Sequence edits in a minibinder against a Thermoprotei zinc/iron-chelating domain-containing protein

The target was a zinc/iron-chelating domain-containing protein from Thermoprotei.

Target sequence: MLSILENNEFCKKCGRCCINTEMILTVEDIQRLASLGYRVEDYAEYRDGYLRLRNIDGHCIFYDPASGLCRVYKYRPIGCRLYPIVFYVDFEGVTVDEYCPQSHLITKEDLRKALKLRDRILRGLIKA

Starting binder sequence: QPPLVVYITRREARAFRRAMREARSEAEARRVFRAFIRRLAGLPGSRRLRERLRRLERRFRRGLGQLRLEVID

Predicted structure:
Amino acid sequence: MLSILENNEFCKKCGRCCINTEMILTVEDIQRLASLGYRVEDYAEYRDGYLRLRNIDGHCIFYDPASGLCRVYKYRPIGCRLYPIVFYVDFEGVTVDEYCPQSHLITKEDLRKALKLRDRILRGLIKA
Amino acid sequence: QPPLVVYITRREARAFRRAMREARSEAEARRVFRAFIRRLAGLPGSRRLRERLRRLERRFRRGLGQLRLEVID
Repeated sequence: MLSILENNEFCKKCGRCCINTEMILTVEDIQRLASLGYRVEDYAEYRDGYLRLRNIDGHCIFYDPASGLCRVYKYRPIGCRLYPIVFYVDFEGVTVDEYCPQSHLITKEDLRKALKLRDRILRGLIKA
Repeated sequence: QPPLVVYITRREARAFRRAMREARSEAEARRVFRAFIRRLAGLPGSRRLRERLRRLERRFRRGLGQLRLEVID
């Protein structure tokens, strides 16, 4: 598994990466969310050169602060599904973001799998 | 605080290490280091991670001690 956090009970209720999110969106993410009825202009904005999730009141628009849950958890953008693994555009590398409370659970095999997905993710980026 | 670990290909690690070895002045070494750190800032992470990268960029000598490259290919 690229991230053992997906479908994890702790991760579902954590929401830390939804706070002041900077998660980038791909064309595949836009298409997936469109199939659920979401319009891109309602949840995304261009920021720092790329289309990214939009924040409202300091958190991702899909994060519900009352419940602590993401409304689209099973359909999250690829950036959210790979977090805490973070890619770099300009070279073949990744790091683990310690801000995630479960970052210590990421293995070297997870990192290798993430590197294999890099080219696919980069081809899907939406630049301004 | 433990170092920031970046997991990269052998090719990328060799390129950075070569550029640092070939730098003929502290100013050149700083430029090589800053260019590398700026390449790390390109995609999503937390605000905390982004701030850490900026601190590494600003604090050249401390930043070198706080950065660890691990080859995973």

All structures and binding effects described here were predicted, and none was measured.

The first variant carried P44F, at a binder loop proline that rested against target I24. This binder was predicted to outbind the starting design and became the parent sequence. F44 kept the I24 contact and also reached target M23, G79, F87 and I121, suggesting that its ring filled a hydrophobic pocket too deep for proline.

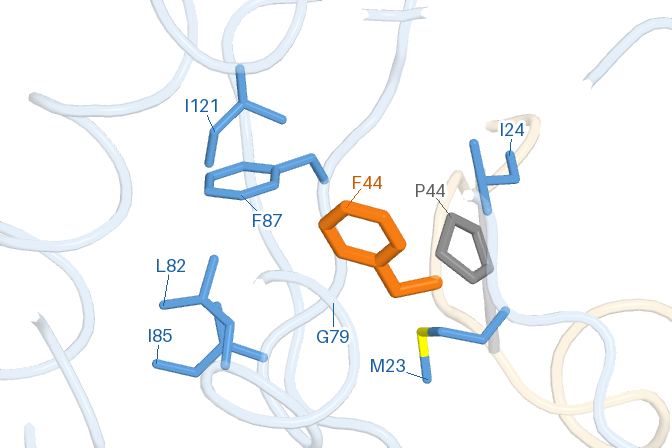
P44F is shown near target M23, I24, F87 and I121, with the old side chain gray, the new one orange and target residues blue. The close-ups each come from a single predicted structure, whose polar contacts are dashed; the text follows the consensus of the predictions, so the two can differ.

L49R replaced a leucine in the binder's third helix that lay against target V86 and D97. Calculations indicated that it strongly disfavored complex formation relative to the parent sequence. R49 hydrogen-bonded to target Y88 and touched T95 and D97 but left V86, so polar contacts probably could not replace nonpolar packing.

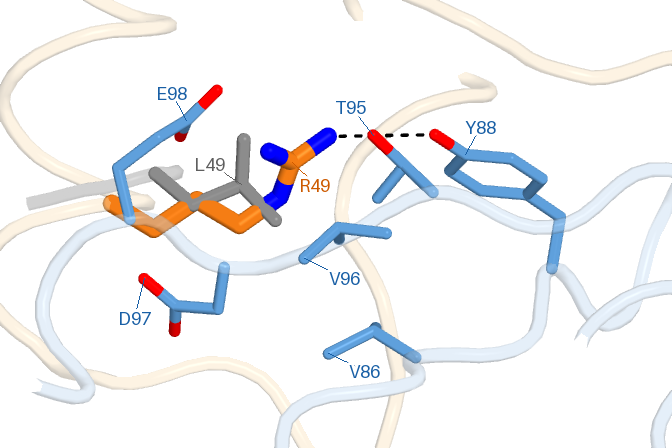
L49R is shown with target V86, Y88, T95 and D97.

In L43F/S46D/R52M, binder L43 had contacted target I24, F87, V89 and L125, binder S46 had hydrogen-bonded to target D97, and binder R52 had no stable partner. The variant was predicted to bind less avidly than the parent sequence. F43 only grazed the target, and D46 and M52 made no lasting contact. Poor ring fit or repulsion between D46 and target D97 may have contributed.

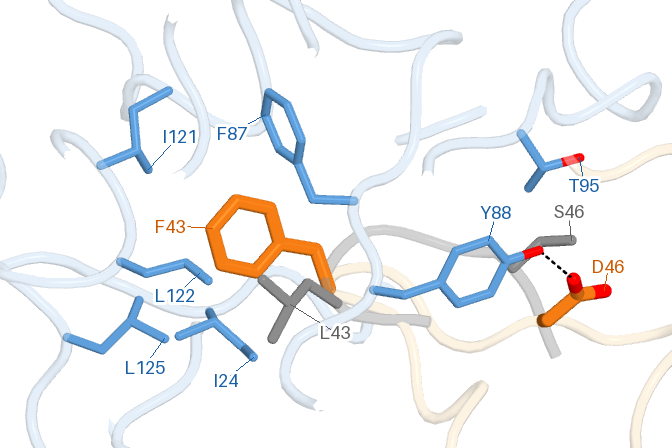
L43F and S46D are shown with target I24, F87, Y88 and L125.

Y7R/E12A changed a first-strand tyrosine touching target V94 and L111 and a first-helix glutamate touching target F91. Modelled association was heavily disfavored relative to the parent sequence. R7 retained the tyrosine's contacts, but A12 hardly reached F91, and salt bridges to target E92 and K108 disappeared. Arginine may have suited the nonpolar patch poorly, although neither edit was tested alone.

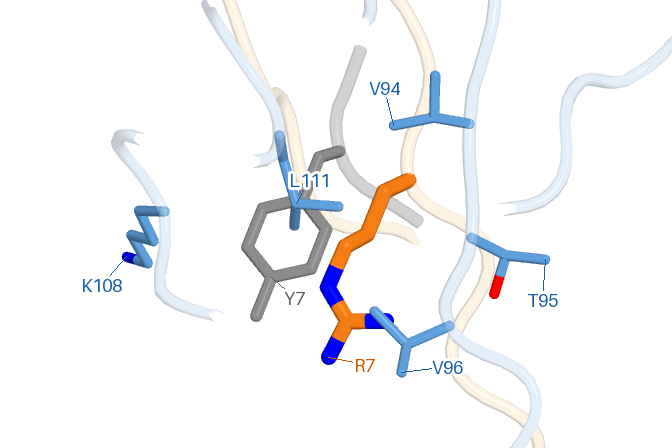
Y7R is shown with target V94, K108 and L111.

L4I/E12K altered a leucine that skimmed target T95 and the same glutamate beside target F91. This binder was predicted to underperform the parent sequence. I4 remained peripheral, while K12 left F91 and formed a salt bridge with target D90. The new charge pair apparently did not offset lost packing, which included that of binder T9 against target E92.

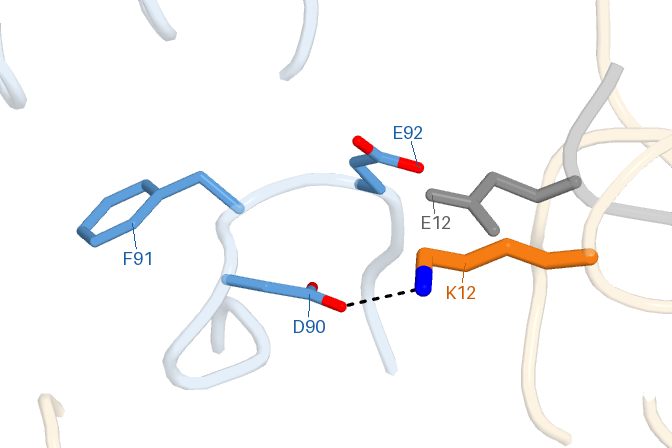
E12K is shown with target D90, F91 and E92.

A41R/R47H/E70L replaced an alanine lightly touching target F87, Y88 and V89, and the residues forming salt bridges with target E22 and K108. Calculations indicated that complex formation was less favorable than with the parent sequence. H47 met target N20, while R41 and L70 found no stable partner. Losing both charge pairs was a plausible cause.

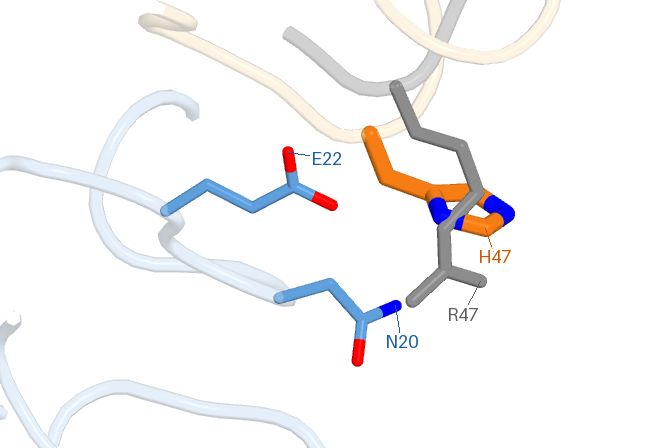
R47H is shown with target N20 and E22.

R39Y/L43D/R50V changed an arginine hydrogen-bonded to the target D90 backbone, the loop leucine beside target F87, and an arginine paired with target E22. The variant was expected to bind far less avidly than the parent sequence. It could not be placed reliably on the target, so its contacts were unknown. A carboxylate in the hydrophobic site of binder L43 may have been costly.

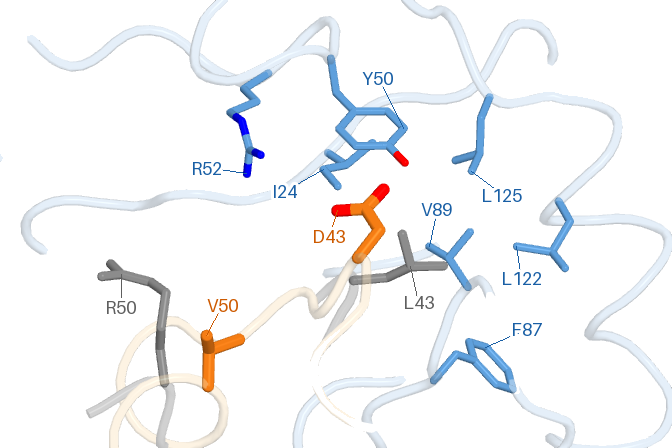
L43D and R50V are laid onto the parent sequence's pose near target I24, F87, V89 and L125.

Y7Q/I72T replaced two residues touching target L111, of which I72 also contacted target R112. Predicted association was much less favorable than for the parent sequence. Q7 preserved its backbone bond to target V94 and its packing partners, whereas T72 touched only target L115. Smaller, more polar side chains probably covered this target helix less well.

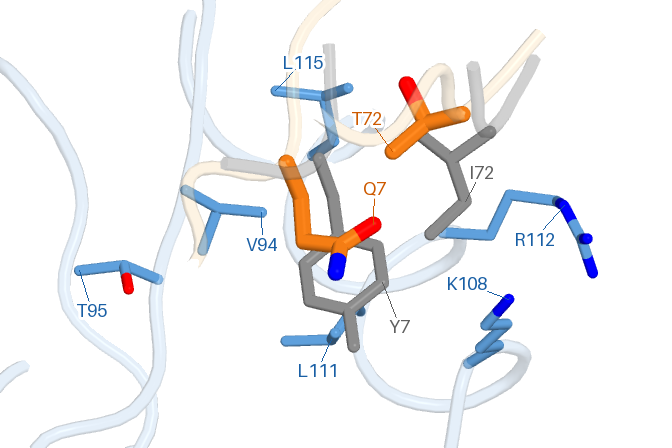
Y7Q and I72T are shown with target V94, L111, R112 and L115.

In I8F/R11H, the isoleucine had rested on target F91 and the arginine had paired with target E92. This binder underperformed the parent sequence in the predictions. F8 merely brushed target E92 and G93, and H11 had no persistent contact. The ring may have been too bulky beside F91, and the lost salt bridge may have added to the cost.

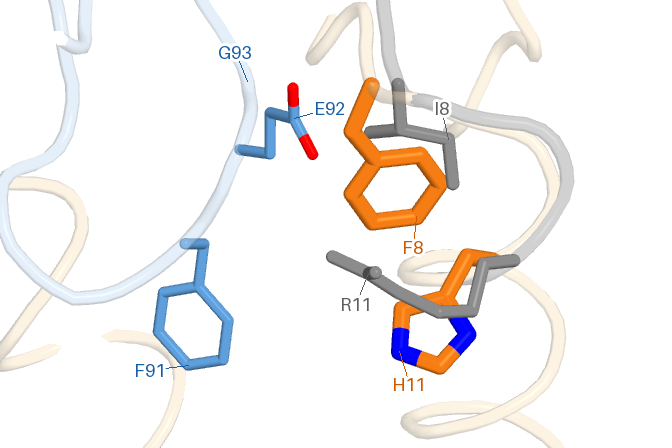
I8F and R11H are shown with target F91, E92 and G93.

A41V enlarged the second-helix alanine that lay loosely against target F87, Y88 and V89. Calculations indicated that it was roughly neutral toward complex formation, and the parent sequence was retained. V41 gained a backbone hydrogen bond with target V89, perhaps offset by contacts lost elsewhere with target E92 and I24.

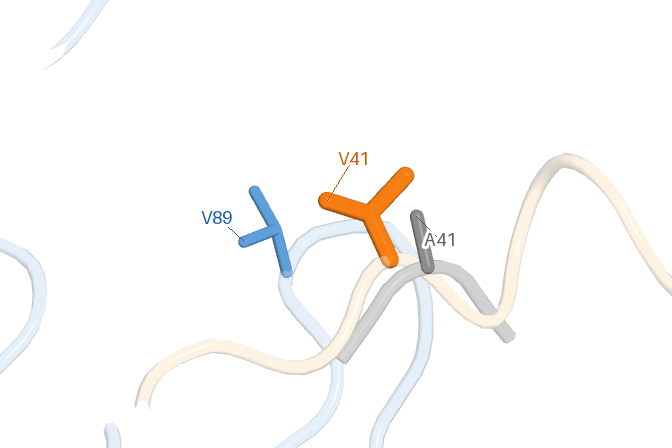
A41V is shown with target V89.

V5L changed a first-strand valine whose backbone hydrogen-bonded to target T95. The variant was predicted to bind less avidly than the parent sequence. The bond persisted and binder L43 gained a contact with target V86, so the contacts did not explain the decline.

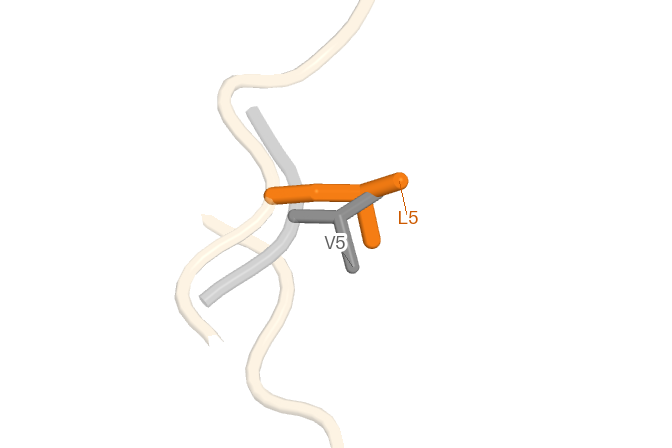
V5L is shown with no target residue close enough to be drawn.

R39D replaced the second-helix arginine that bonded to the target D90 backbone and lay against D90 and F91. Computed association was disfavored relative to the parent sequence. D39 scarcely touched either residue, probably because aspartate was too short, could not donate the hydrogen bond and shared the charge of D90.

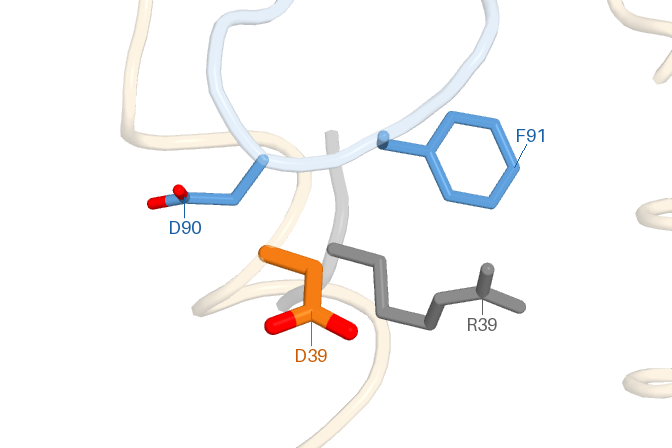
R39D is shown with target D90 and F91.

E12I/L43F/R50H altered residues that contacted target F91, the patch around F87, and E22, respectively. This binder was expected to underperform the parent sequence. I12 still touched F91, F43 again made only glancing contacts, and H50 met E22 without a salt bridge. Both variants containing L43F thus suggested a preference for leucine, though neither isolated it.

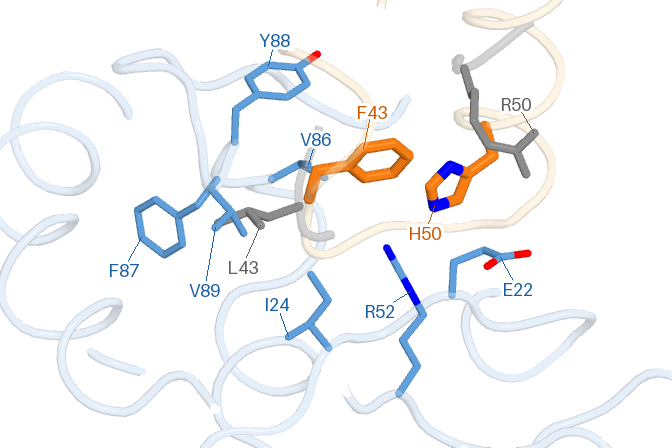
L43F and R50H are shown with target E22, I24, F87 and V89.

L49F put an aromatic ring in place of the leucine beside target V86 and D97. Calculations indicated that it disfavored complex formation compared with the parent sequence. F49 kept both contacts and added target T95, but binder V6 lost contact with target F91. Together with L49R, this suggested a site suited to a medium-sized aliphatic side chain.

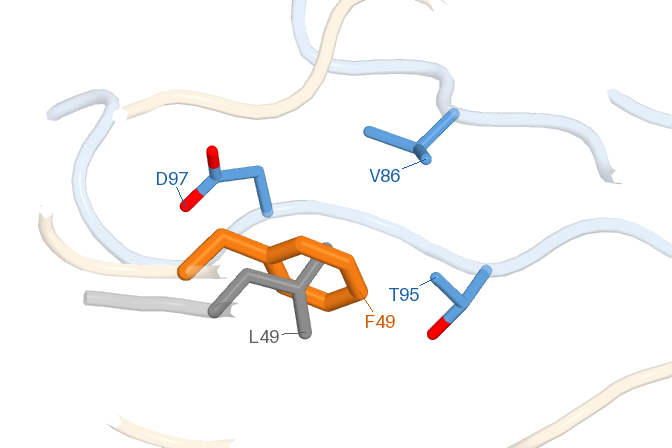
L49F is shown with target V86, T95 and D97.

I8V/R48H changed residues resting on target F91 and Y99, respectively. The variant was predicted to bind more avidly than the parent sequence and replaced it. Both new residues kept those partners, and binder L49 additionally reached target T95. The smaller side chains may have let the binder settle closer, but neither edit could be credited alone.

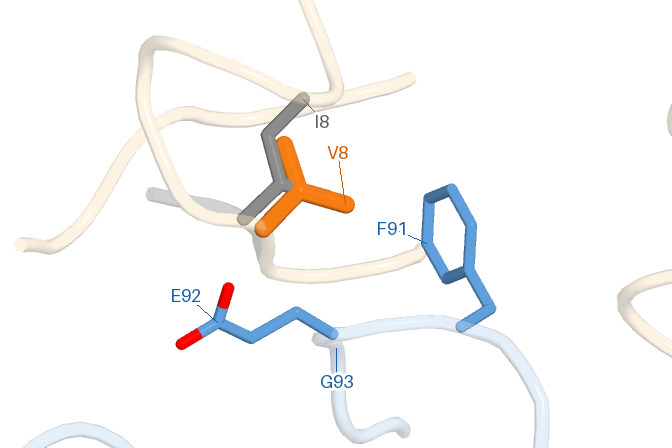
I8V is shown with target F91, E92 and G93.

In V6I/F36L/G42A, the valine had touched target Y88 and F91, the phenylalanine had touched F91, and the glycine had shared a backbone hydrogen bond with target V89. Modelled association was favored over the parent sequence, and all three edits were carried forward. Those contacts persisted, while I6 added target G93, A42 packed against target Y50 and V89, and binder L69 reached F91. Binder T9 also gained a backbone bond to target E92. Together, the edits probably tightened the fit around this target loop.

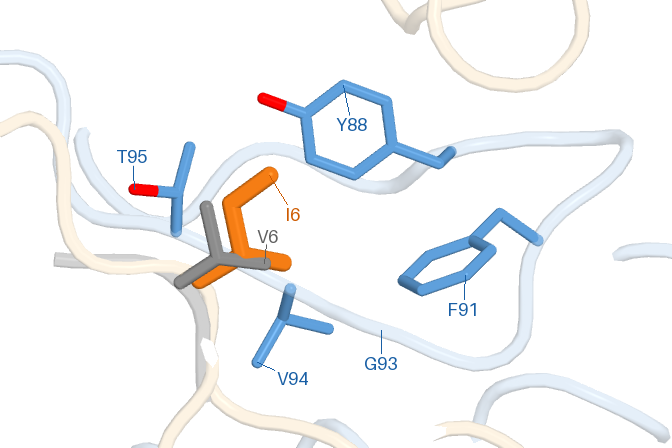
V6I is shown with target Y88, F91 and G93.

V5N/I6V/E70Q changed the valine bonded to target T95, the isoleucine beside target Y88, F91 and G93, and the glutamate paired with target K108. This binder was predicted to underperform the parent sequence. N5 kept its backbone bond, but V6 no longer reached G93 and Q70 lost the salt bridge. Either loss could have contributed.

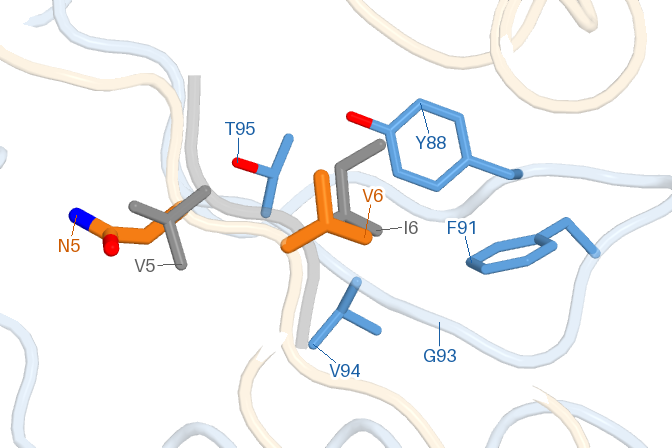
I6V and V5N are shown with target Y88, F91, G93 and T95.

L69K/I72L replaced a second-strand leucine touching target F91 and the isoleucine against target L111 and R112. Calculations indicated that the pair strongly disfavored complex formation relative to the parent sequence. No dependable binding arrangement emerged, leaving the cause uncertain, although a charge beside F91 or an altered shape at binder position 72 could have disrupted packing.

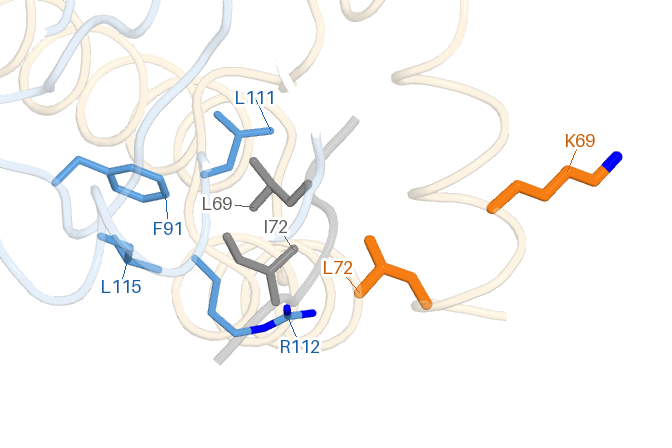
I72L and L69K are laid onto the parent sequence's pose near target F91, L111, R112 and L115.

The best design overall carried V6I/I8V/F36L/G42A/P44F/R48H. It was predicted to bind far better than the starting design, with a confidently modelled interface.

Final binder sequence: QPPLVIYVTRREARAFRRAMREARSEAEARRVFRALIRRLAALFGSRHLRERLRRLERRFRRGLGQLRLEVID

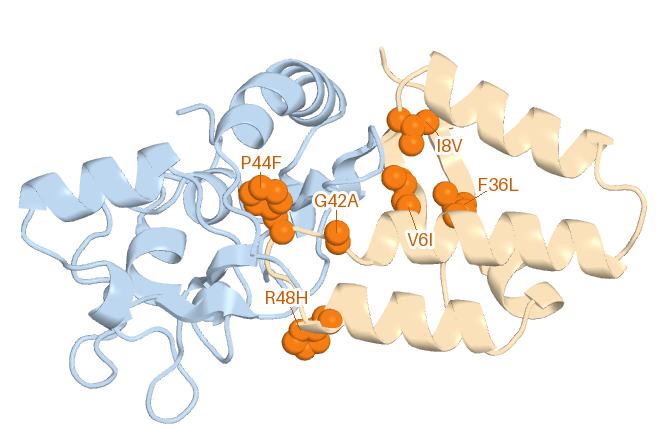
The final complex is shown with the target pale blue, the binder pale orange and side chains that differ from the start as orange spheres.

The predictions favored a binder that combined backbone hydrogen bonds along target E92, V94 and T95 with closely fitted nonpolar side chains. Binder I6, V8, L36, L40 and L69 surrounded target F91, while binder Y7 and I72 covered target L111. In the binder loop, phenylalanine at position 44 occupied the pocket lined by target M23, I24, F87 and I121, the only gain traced to a single edit. Alanine at binder position 42, leucine at 43 and 49, and histidine at 48 extended the packing.

Around this core, the predictions favored keeping binder R39 against the target D90 backbone, binder S46 beside target D97, and the salt bridges from binder R11, R50 and E70 to target E92, E22 and K108, respectively. They disfavored charge at binder positions 7, 43, 49 and 69, phenylalanine at 8, 43 and 49, aspartate at 39, leucine at 5, and replacement of I72, although most of these preferences were inferred from combined edits.